The target was the twitching motility protein PilT from Actinomycetota.

Target sequence: MSLVLDAGALLAIDRRDRQVGAILRVAQQERIAVRTSPAAVAQVWRHGARQAQLAKILAGVAAPPLDLETGRRLGALLGVAGGSDVVDAHVASLARADDRVLTSDPDDLRDLLDALAVEADVVRV

Starting nanobody, numbered sequentially rather than by an antibody scheme: QVQLQESGGGLVQAGGSLRLSCAASGNISSFGILGWYRQAPGKEREFVAAILGKSATFYADSVKGRFTISRDNAKNTVYLQMNSLKPEDTAVYYCASSSSEYWGQGTQVTVSS

In silico complex, binder last:
């Protein structure tokens, strides 16, 4: 089991949400893997000096690149799912079975995970 | 807005058990974070336990192995089973959801030595 964060989850960290912060602290202590998309980071990152909590959390989070091969896979996924949100597609593509995807918009992530046939649990934050 | 009400607190001797309940006025569906926090007099509120989605559970190190969080979606309720209680567990216990800005009155747990 690992955690996957979308932009909404990153924003909750930035706002110092008590529950998301506590979950990520426990994940770090127990060495539970945490992943996010660099594109989701780009949606929330503005100025590191004002985002100390987010910067601290991101230091322990894996952010696989959105390279050309990934871009092609996401385009195919969006074609099947009928959507256009590349960032959500990248986040969904990072999930594996029994993972938890932390998101502020679970319906969009659910649709993408269904198209991927991945049995990850979508958790509203 | 989900409103949450805690119950089940009381006075118990060290080594004893209590079960706390958190009744929700709104739907607590399987898609959110539901958690318990506690606050002792003069101290900051601290994380106790959380449940994510269907069954993923997270615990503070101080309660791991002694406390169990669970949910019953049909009853719209979250539980905290507290075993092997210690005087250090004495606090007001609060439940929270990921969408809640509101903390209820909490439920007092007092563990006597």
């Amino acid at each position: 089991m690992s955690l996957v964060l979308d932009a909404g989850a990153l924003l909750a960290i930035d706002r110092r949400d008590r529950q998301v912060g506590a979950i990520l602290r426990v994940a770090q202590q127990e060495r539970i893997a945490v992943r996010t998309s660099p594109a989701a980071v780009a949606q929330v990152w503005r100025h590191g000096a004002r985002q100390a909590q987010l910067a601290k959390i991101l230091a322990g989070v894996a952010a696989p690149p959105l390279d050309l091969e990934t871009g092609r896979r996401l385009g195919a996924l969006l074609g099947v799912a009928g959507g256009s949100d590349v960032v959500d597609a990248h986040v969904a593509s990072l999930a594996r079975a029994d993972d938890r995807v932390l998101t502020s918009d679970p319906d969009d992530l659910r649709d993408l995970l269904d198209a991927l046939a991945v049995e990850a649990d979508v958790v509203r934050v | 807005q989900v409103q949450l009400q805690e119950s089940g607190g009381g006075l118990v001797q060290a080594g004893g058990s209590l079960r706390l309940s958190c009744a929700a006025s709104g739907n607590i569906s399987s898609f959110g974070i539901l958690g318990w926090y506690r606050q002792a007099p003069g101290k900051e509120r601290e994380f106790v336990a959380a449940i994510l989605g269907k069954s993923a559970t997270f615990y503070a190190d101080s309660v791991k192995g002694r406390f169990t969080i669970s949910r019953d979606n049909a009853k719209n309720t979250v539980y905290l089973q507290m075993n092997s209680l210690k005087p250090e567990d004495t606090a007001v216990y609060y439940c929270a959801s990921s969408s809640s800005e509101y903390w209820g009155q909490g439920t007092q747990v007092t563990v006597s030595s």

All structures and binding outcomes here were predicted by computation, and none was measured.

## Variant 1: G35T

G35T was a large loss for predicted binding. In the starting design, Gly35 of the binder's CDR1 only grazed target Gln19, and with threonine there, no reliable complex was predicted. Glycine has no side chain, so a branched residue may have crowded Gln19 or the neighbouring binder residues. The starting design remained the incumbent, the best design so far.

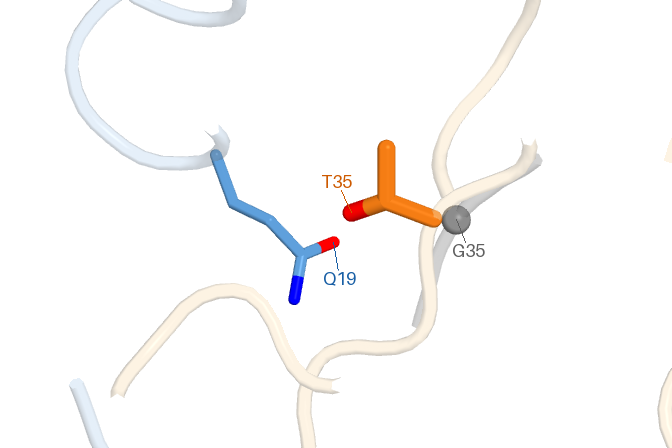
G35T laid onto the earlier pose beside target Gln19, with the old side chain in gray, the new one in orange and the target in blue. In every panel, a dashed line is a polar contact in that particular model; the text follows the consensus of the predictions, so the two can differ.

## Variant 2: L34M/G53R/Y59F

In the predictions, L34M/G53R/Y59F appeared to compromise binding severely. The original binder residues made only light contact: Leu34 in CDR1 with target Gln19, Gly53 in CDR2 with target Asp121 and Val123, and Tyr59 in CDR2 with target Val26. Arginine could in principle have paired with Asp121, but the variant had no dependable pose, and the loss could not be assigned to one substitution.

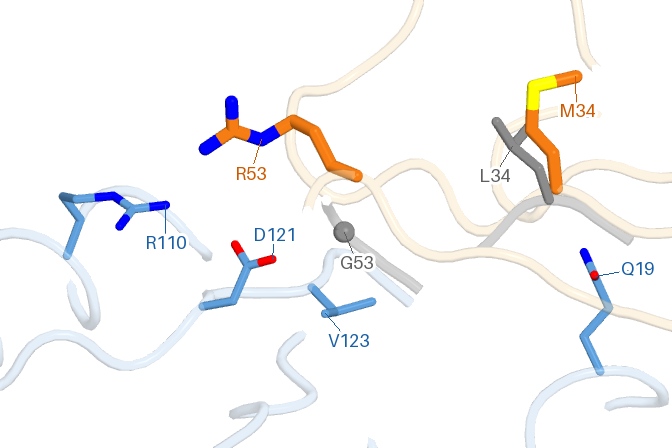
G53R and L34M laid onto the earlier pose, near target Gln19, Arg110, Asp121 and Val123.

## Variant 3: S98L

The binder carrying S98L fell far short of the incumbent in modelled binding. Ser98 in CDR3 had formed a hydrogen bond to the backbone of target Arg124, whereas the leucine variant could not be placed with confidence. Leucine has no hydroxyl, so it probably removed that bond while pushing nonpolar bulk against a polar stretch of backbone.

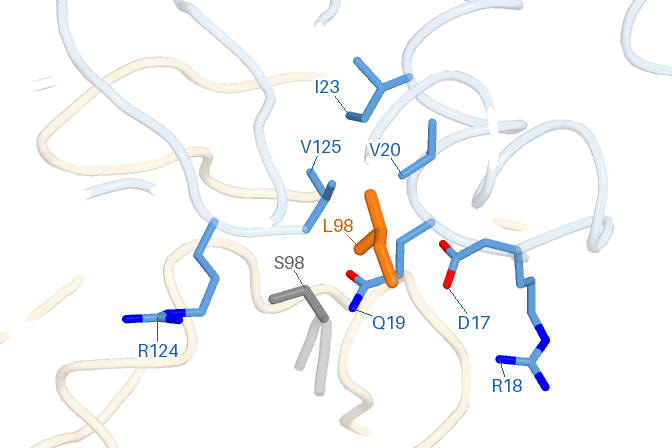
S98L laid onto the earlier pose, among target Arg18, Gln19, Arg124 and Val125.

## Variant 4: F31H/L34R/S55T

F31H/L34R/S55T was a heavy loss for computed binding. The binder's Phe31 had brushed target Val122 and Arg124, its Leu34 target Gln19, and its Ser55 target Arg100. No convincing complex emerged after the change. Replacing a hydrophobic leucine with charged arginine may have disturbed the nanobody's own packing, although that substitution was not tested alone.

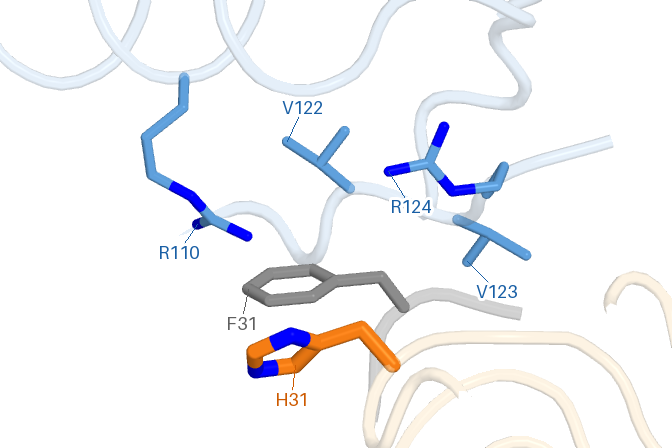
F31H laid onto the earlier pose, beside target Arg110, Val122 and Arg124.

## Variant 5: F31D

According to the modelling, F31D appeared to boost binding. Phe31 in CDR1 had made only glancing contact with target Val122 and Arg124. Asp31 formed salt bridges with target Arg110 and Arg124, packed against Arg124, and joined it in a backbone-to-backbone hydrogen bond. The likely reason for the gain was that a small, negatively charged side chain suited this basic patch better than an underused aromatic ring.

Contacts also shifted elsewhere. Binder Ser55 gained a hydrogen bond to target Arg100, and binder Phe58 reached target Ala27, while the backbone hydrogen bond between binder Ser97 and target Gln19 disappeared. A like-charge approach between binder Arg45 and target Arg18 was relieved, though another arose between binder Asp61 and target Glu30. The F31D design became the incumbent.

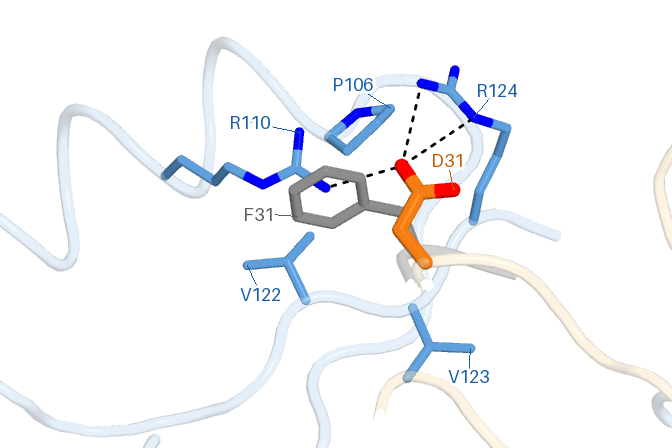
F31D with target Pro106, Arg110, Val122 and Arg124.

## Variant 6: G53N

With G53N added, the binder badly underperformed the incumbent in predicted binding. Its Gly53 had lain just within reach of target Asp121 and Val123, and the asparagine variant had no trustworthy pose. A polar amide may have been a poor neighbour for the valine, or it may have altered the CDR2 turn; the contacts did not settle the matter.

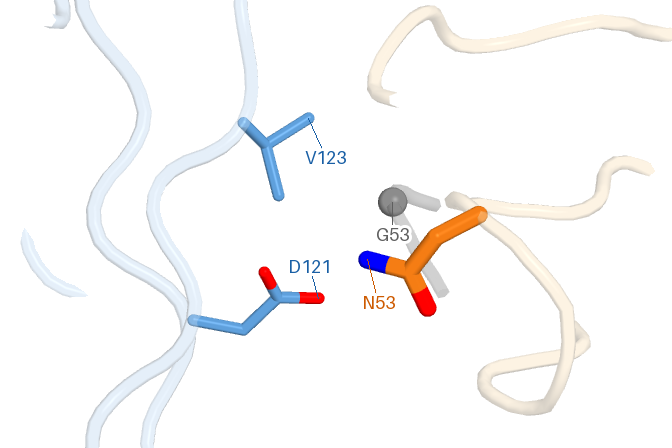
G53N laid onto the earlier pose, next to target Asp121 and Val123.

## Variant 7: D31Q/A56L/F58Y

D31Q/A56L/F58Y was a major loss for expected binding, and left the complex uncertain. Glutamine removed the charge that binder Asp31 had used to pair with target Arg110 and Arg124. Leucine enlarged binder Ala56, which had rested against target Arg100. Tyrosine added a hydroxyl to binder Phe58, whose ring had occupied a hydrophobic patch formed by target Met1, Leu3, Ile23, Val26, Ala27 and Ile32. Lost charge pairing, crowding and a buried polar group were all plausible causes.

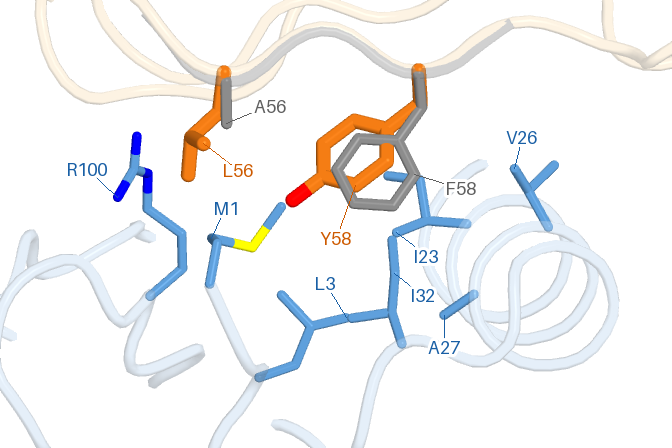
F58Y and A56L laid onto the earlier pose, with target Met1, Leu3, Ile23, Val26 and Arg100.

## Variant 8: I33S

In the calculations, I33S appeared to weaken binding sharply. Ile33 in CDR1 had packed against target Gln19, Ile23 and Val123 and made a backbone hydrogen bond with Gln19. Serine kept that bond and added another to Gln19, but gave up the packing. Binder Phe58 also lost contact with target Ala27 and Ile32, and the packing of binder Tyr37 moved from target Gln19 to Arg18.

The new hydrogen bond apparently could not make up for the missing nonpolar surface. Polar groups already bond to water before binding, so pairing them at an interface often yields little.

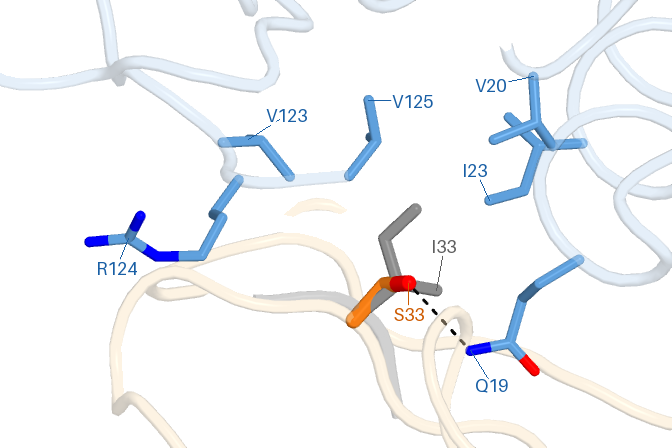
I33S with target Gln19, Ile23 and Val123.

## Variant 9: D31E/L52F/S100V

The binder bearing D31E/L52F/S100V trailed the incumbent by a wide margin in computed binding, with no reliable placement on the target. Glutamate kept the charge of binder Asp31 but lengthened its reach toward target Arg110 and Arg124. Phenylalanine put a larger, flatter group where binder Leu52 had fitted against target Ile23 and Val123. Valine added branching at binder Ser100, which had made a backbone hydrogen bond with target Arg18. Any of these shape changes could have spoiled the fit.

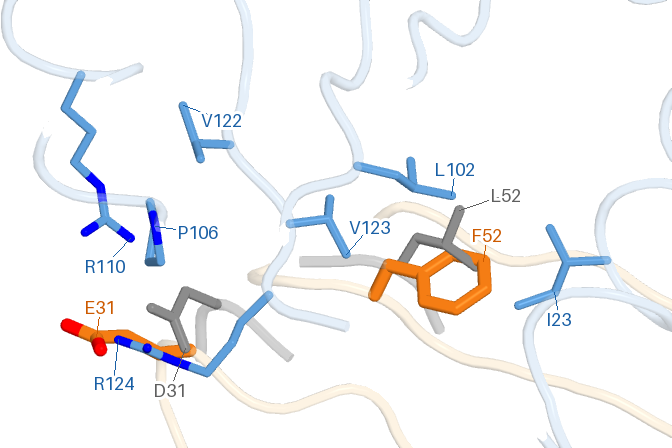
L52F and D31E laid onto the earlier pose, near target Ile23, Arg110, Val123 and Arg124.

## Variant 10: S55L

S55L was a steep loss for modelled binding. In the incumbent, Ser55 of CDR2 was hydrogen-bonded to target Arg100; with leucine, no credible pose was found. As at binder position 98, a hydrogen-bonding serine had given way to a larger hydrocarbon, which presumably offered the charged end of the arginine no comparable partner.

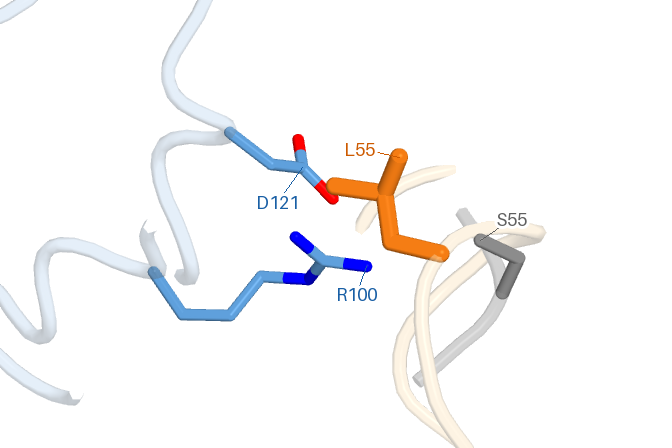
S55L laid onto the earlier pose, beside target Arg100 and Asp121.

## Variant 11: G35E/G53F/Y59R

As predicted by the model, G35E/G53F/Y59R appeared to impair binding greatly. Binder Gly35 had skimmed target Gln19, binder Gly53 target Asp121 and Val123, and binder Tyr59 target Val26. The variant, whose pose was unresolved, put sizeable side chains at both glycines and introduced new charges. The result echoed G35T, but could not be pinned on position 35.

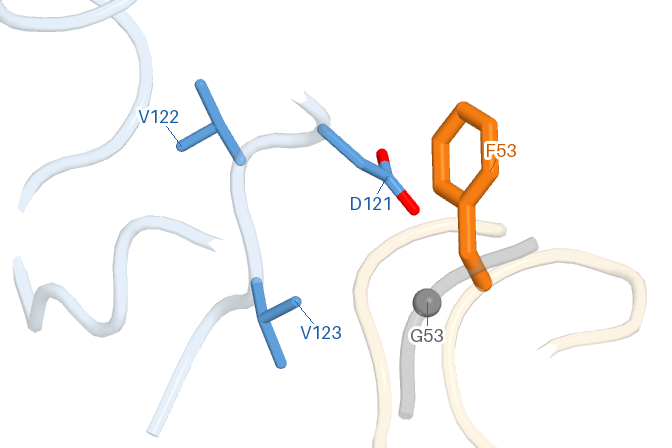
G53F laid onto the earlier pose, against target Asp121, Val122 and Val123.

## Variant 12: I33V/G53N/Y59H

Carrying I33V/G53N/Y59H, the binder did far worse than the incumbent in predicted binding and gave no dependable complex. Valine shortened binder Ile33 where it had met target Gln19, Ile23 and Val123, and histidine replaced the tyrosine near target Val26. Because G53N had already been very damaging alone, this variant revealed little about the other two substitutions.

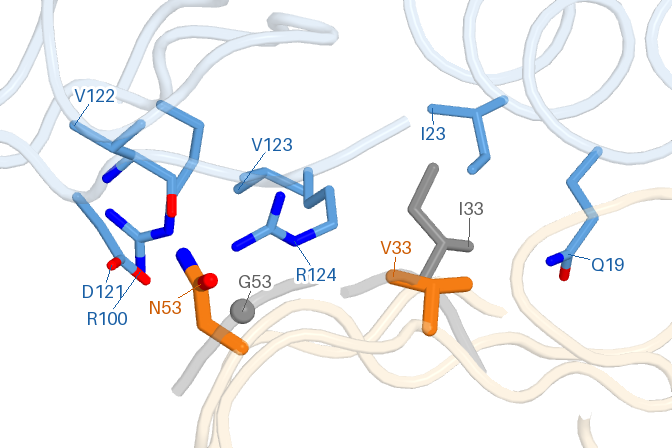
I33V and G53N laid onto the earlier pose, with target Gln19, Ile23, Asp121 and Val123.

## Variant 13: A96Y

A96Y was a large loss for computed binding. Ala96 in CDR3 had packed against target Gln19, and the tyrosine variant could not be positioned reliably. Gln19 was already flanked by binder Ile33, Gly35 and Tyr37, so a space that suited a methyl group probably had no room for an aromatic ring.

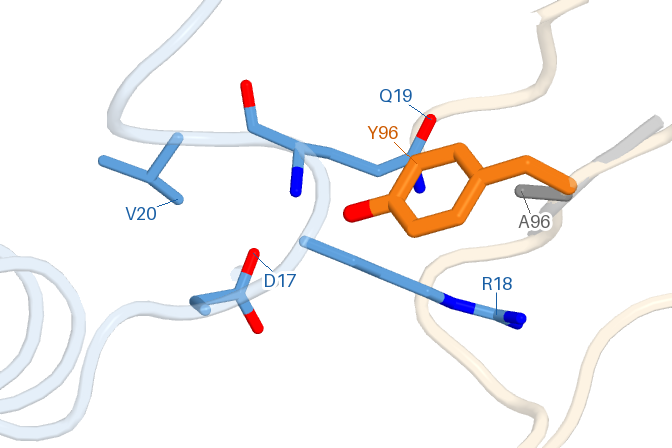
A96Y laid onto the earlier pose, near target Asp17, Arg18, Gln19 and Val20.

## Variant 14: K54D/F58Y/S97F

In the predictions, K54D/F58Y/S97F appeared to undermine binding badly, and the pose was uncertain. Binder Lys54 had packed against target Asp121 and made a backbone hydrogen bond with it, so aspartate risked charge repulsion. F58Y again brought a hydroxyl to the hydrophobic patch around target Leu3 and Ile23. S97F added bulk where CDR3 had made a backbone hydrogen bond with target Arg18. Their separate effects remained unknown.

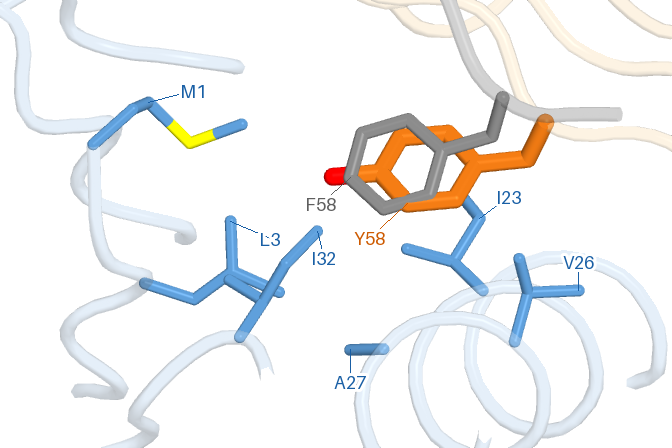
F58Y with target Met1, Leu3, Ile23, Val26, Ala27 and Ile32.

## Variant 15: I33V/Y59D/A96S

The binder with I33V/Y59D/A96S lagged far behind the incumbent in modelled binding and had no convincing pose. Valine trimmed the side chain that had packed against target Ile23 and Val123, aspartate put a charge near target Val26, and serine added a hydroxyl where alanine had met target Gln19. A less hydrophobic binding face was one possible explanation.

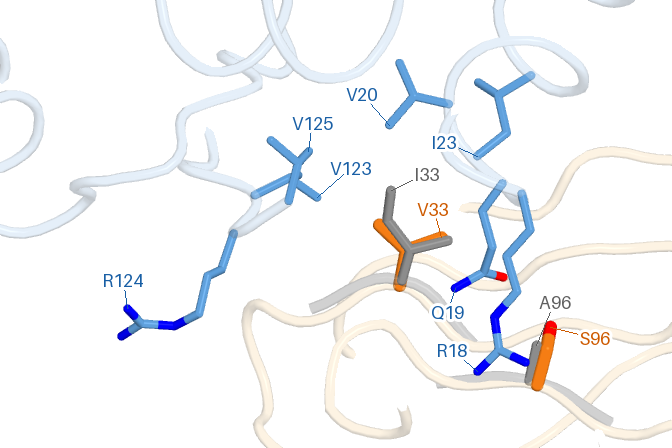
I33V and A96S laid onto the earlier pose, among target Arg18, Gln19, Ile23 and Val123.

## Variant 16: I33Q/K54H/A56Q

I33Q/K54H/A56Q was a severe loss for expected binding. Binder Ile33 had lain against target Gln19, Ile23 and Val123, binder Lys54 against target Asp121, and binder Ala56 against target Arg100. The new contacts could not be established. A polar residue at position 33 may have cost packing, as in I33S, while histidine would have given up most of the positive charge beside Asp121.

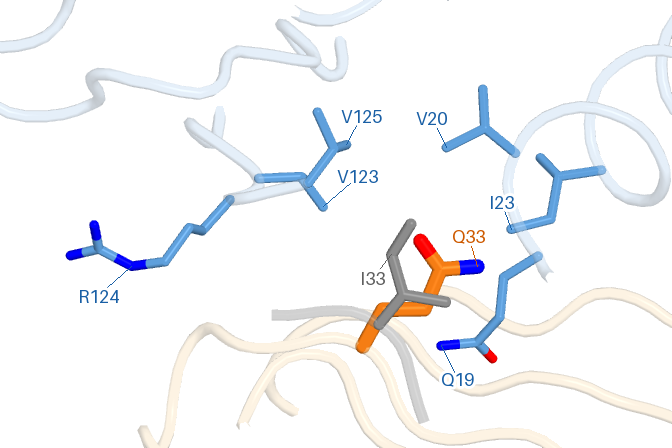
I33Q laid onto the earlier pose, beside target Gln19, Ile23 and Val123.

## Variant 17: G53Y

According to the modelling, G53Y appeared to reduce binding drastically. Binder Gly53 had only faint contact with target Asp121 and Val123, yet extending it into a tyrosine yielded no reliable complex. The ring may have been too large for this part of the CDR2 turn. The incumbent still carried F31D alone.

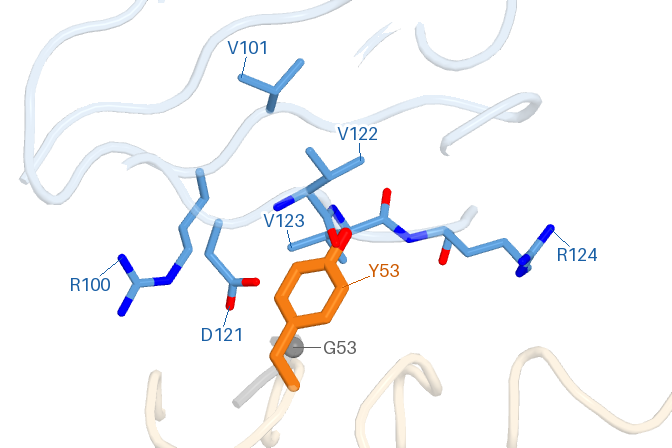
G53Y laid onto the earlier pose, near target Arg100, Asp121 and Val123.

## Variant 18: G53P/Y59M/S99R

The binder carrying G53P/Y59M/S99R outperformed the incumbent in predicted binding. Where glycine had hardly engaged the target, binder Pro53 packed against target Val123 and made a backbone hydrogen bond with target Arg100. Binder Met59 stayed peripheral, grazing target Glu30 as well as Val26, and binder position 99 had no persistent contact as either serine or arginine.

The neighbouring CDR2 residues changed partners. Binder Lys54 gained a salt bridge with target Asp121, and its backbone hydrogen bond moved from Asp121 to target Arg100. Binder Leu52 exchanged packing against target Ile23 for Arg100, while in the framework Tyr37 lost a hydrogen bond to target Gln19. Proline's compact, rigid ring may have set the turn in a favorable shape, but no variant isolated its effect. All three substitutions were kept.

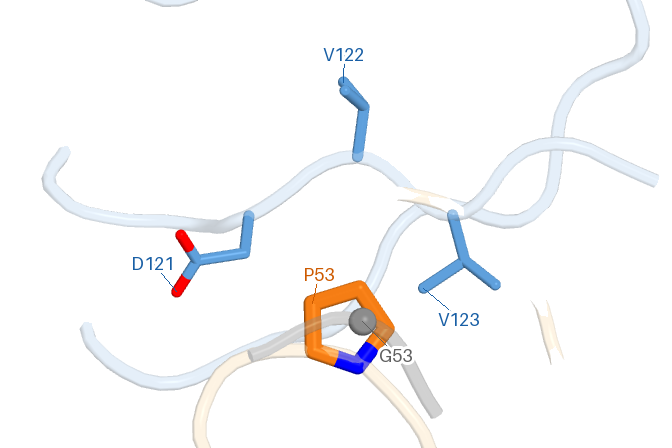
G53P with target Asp121, Val122 and Val123.

## The resulting design

The best design overall was F31D/G53P/Y59M/S99R. Its predicted binding was far better than that of the starting nanobody, and its interface was modelled with confidence.

Final sequence: QVQLQESGGGLVQAGGSLRLSCAASGNISSDGILGWYRQAPGKEREFVAAILPKSATFMADSVKGRFTISRDNAKNTVYLQMNSLKPEDTAVYYCASSRSEYWGQGTQVTVSS

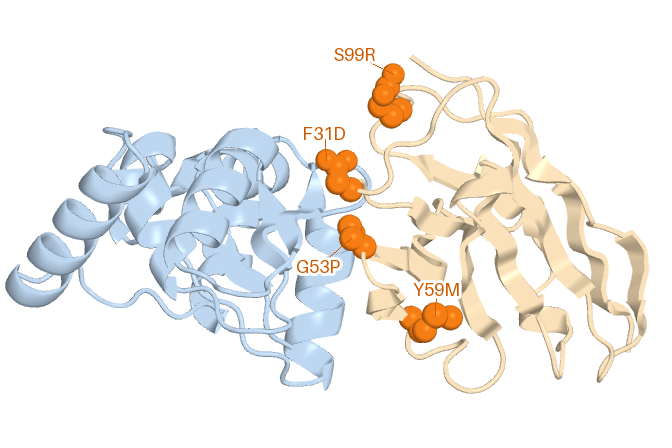
The whole final complex, with the target in pale blue, the binder in pale orange and the side chains changed by F31D/G53P/Y59M/S99R as orange spheres.

## What the predictions favored

The predictions favored a hydrophobic centre bordered by complementary charges. At the centre, binder Ile33 covered target Ile23 and Val123, binder Phe58 met target Met1, Leu3, Ile23 and Val26, and the binder's Phe47 and Leu52 extended the packing. Around it, aspartate at binder position 31, facing target Arg110 and Arg124, was the only improvement traced to a single substitution. Binder Lys54 and Lys64 paired with target Asp121 and Glu30, respectively.

Near target Arg18 and Gln19, the favored design kept the binder's Gly35, Ala96 and CDR3 serines small, alongside framework contacts from Tyr37 and Trp103. At binder position 53, proline was favored in the company of Met59 and Arg99, whereas asparagine and tyrosine each fared poorly alone.

The predictions argued against trading the binder's Ile33 packing for a hydrogen bond, replacing its Ser55 or Ser98 with leucine, or adding bulk at its positions 35 and 96. Tyrosine at binder position 58 also warranted caution, though it was only ever tried alongside other substitutions.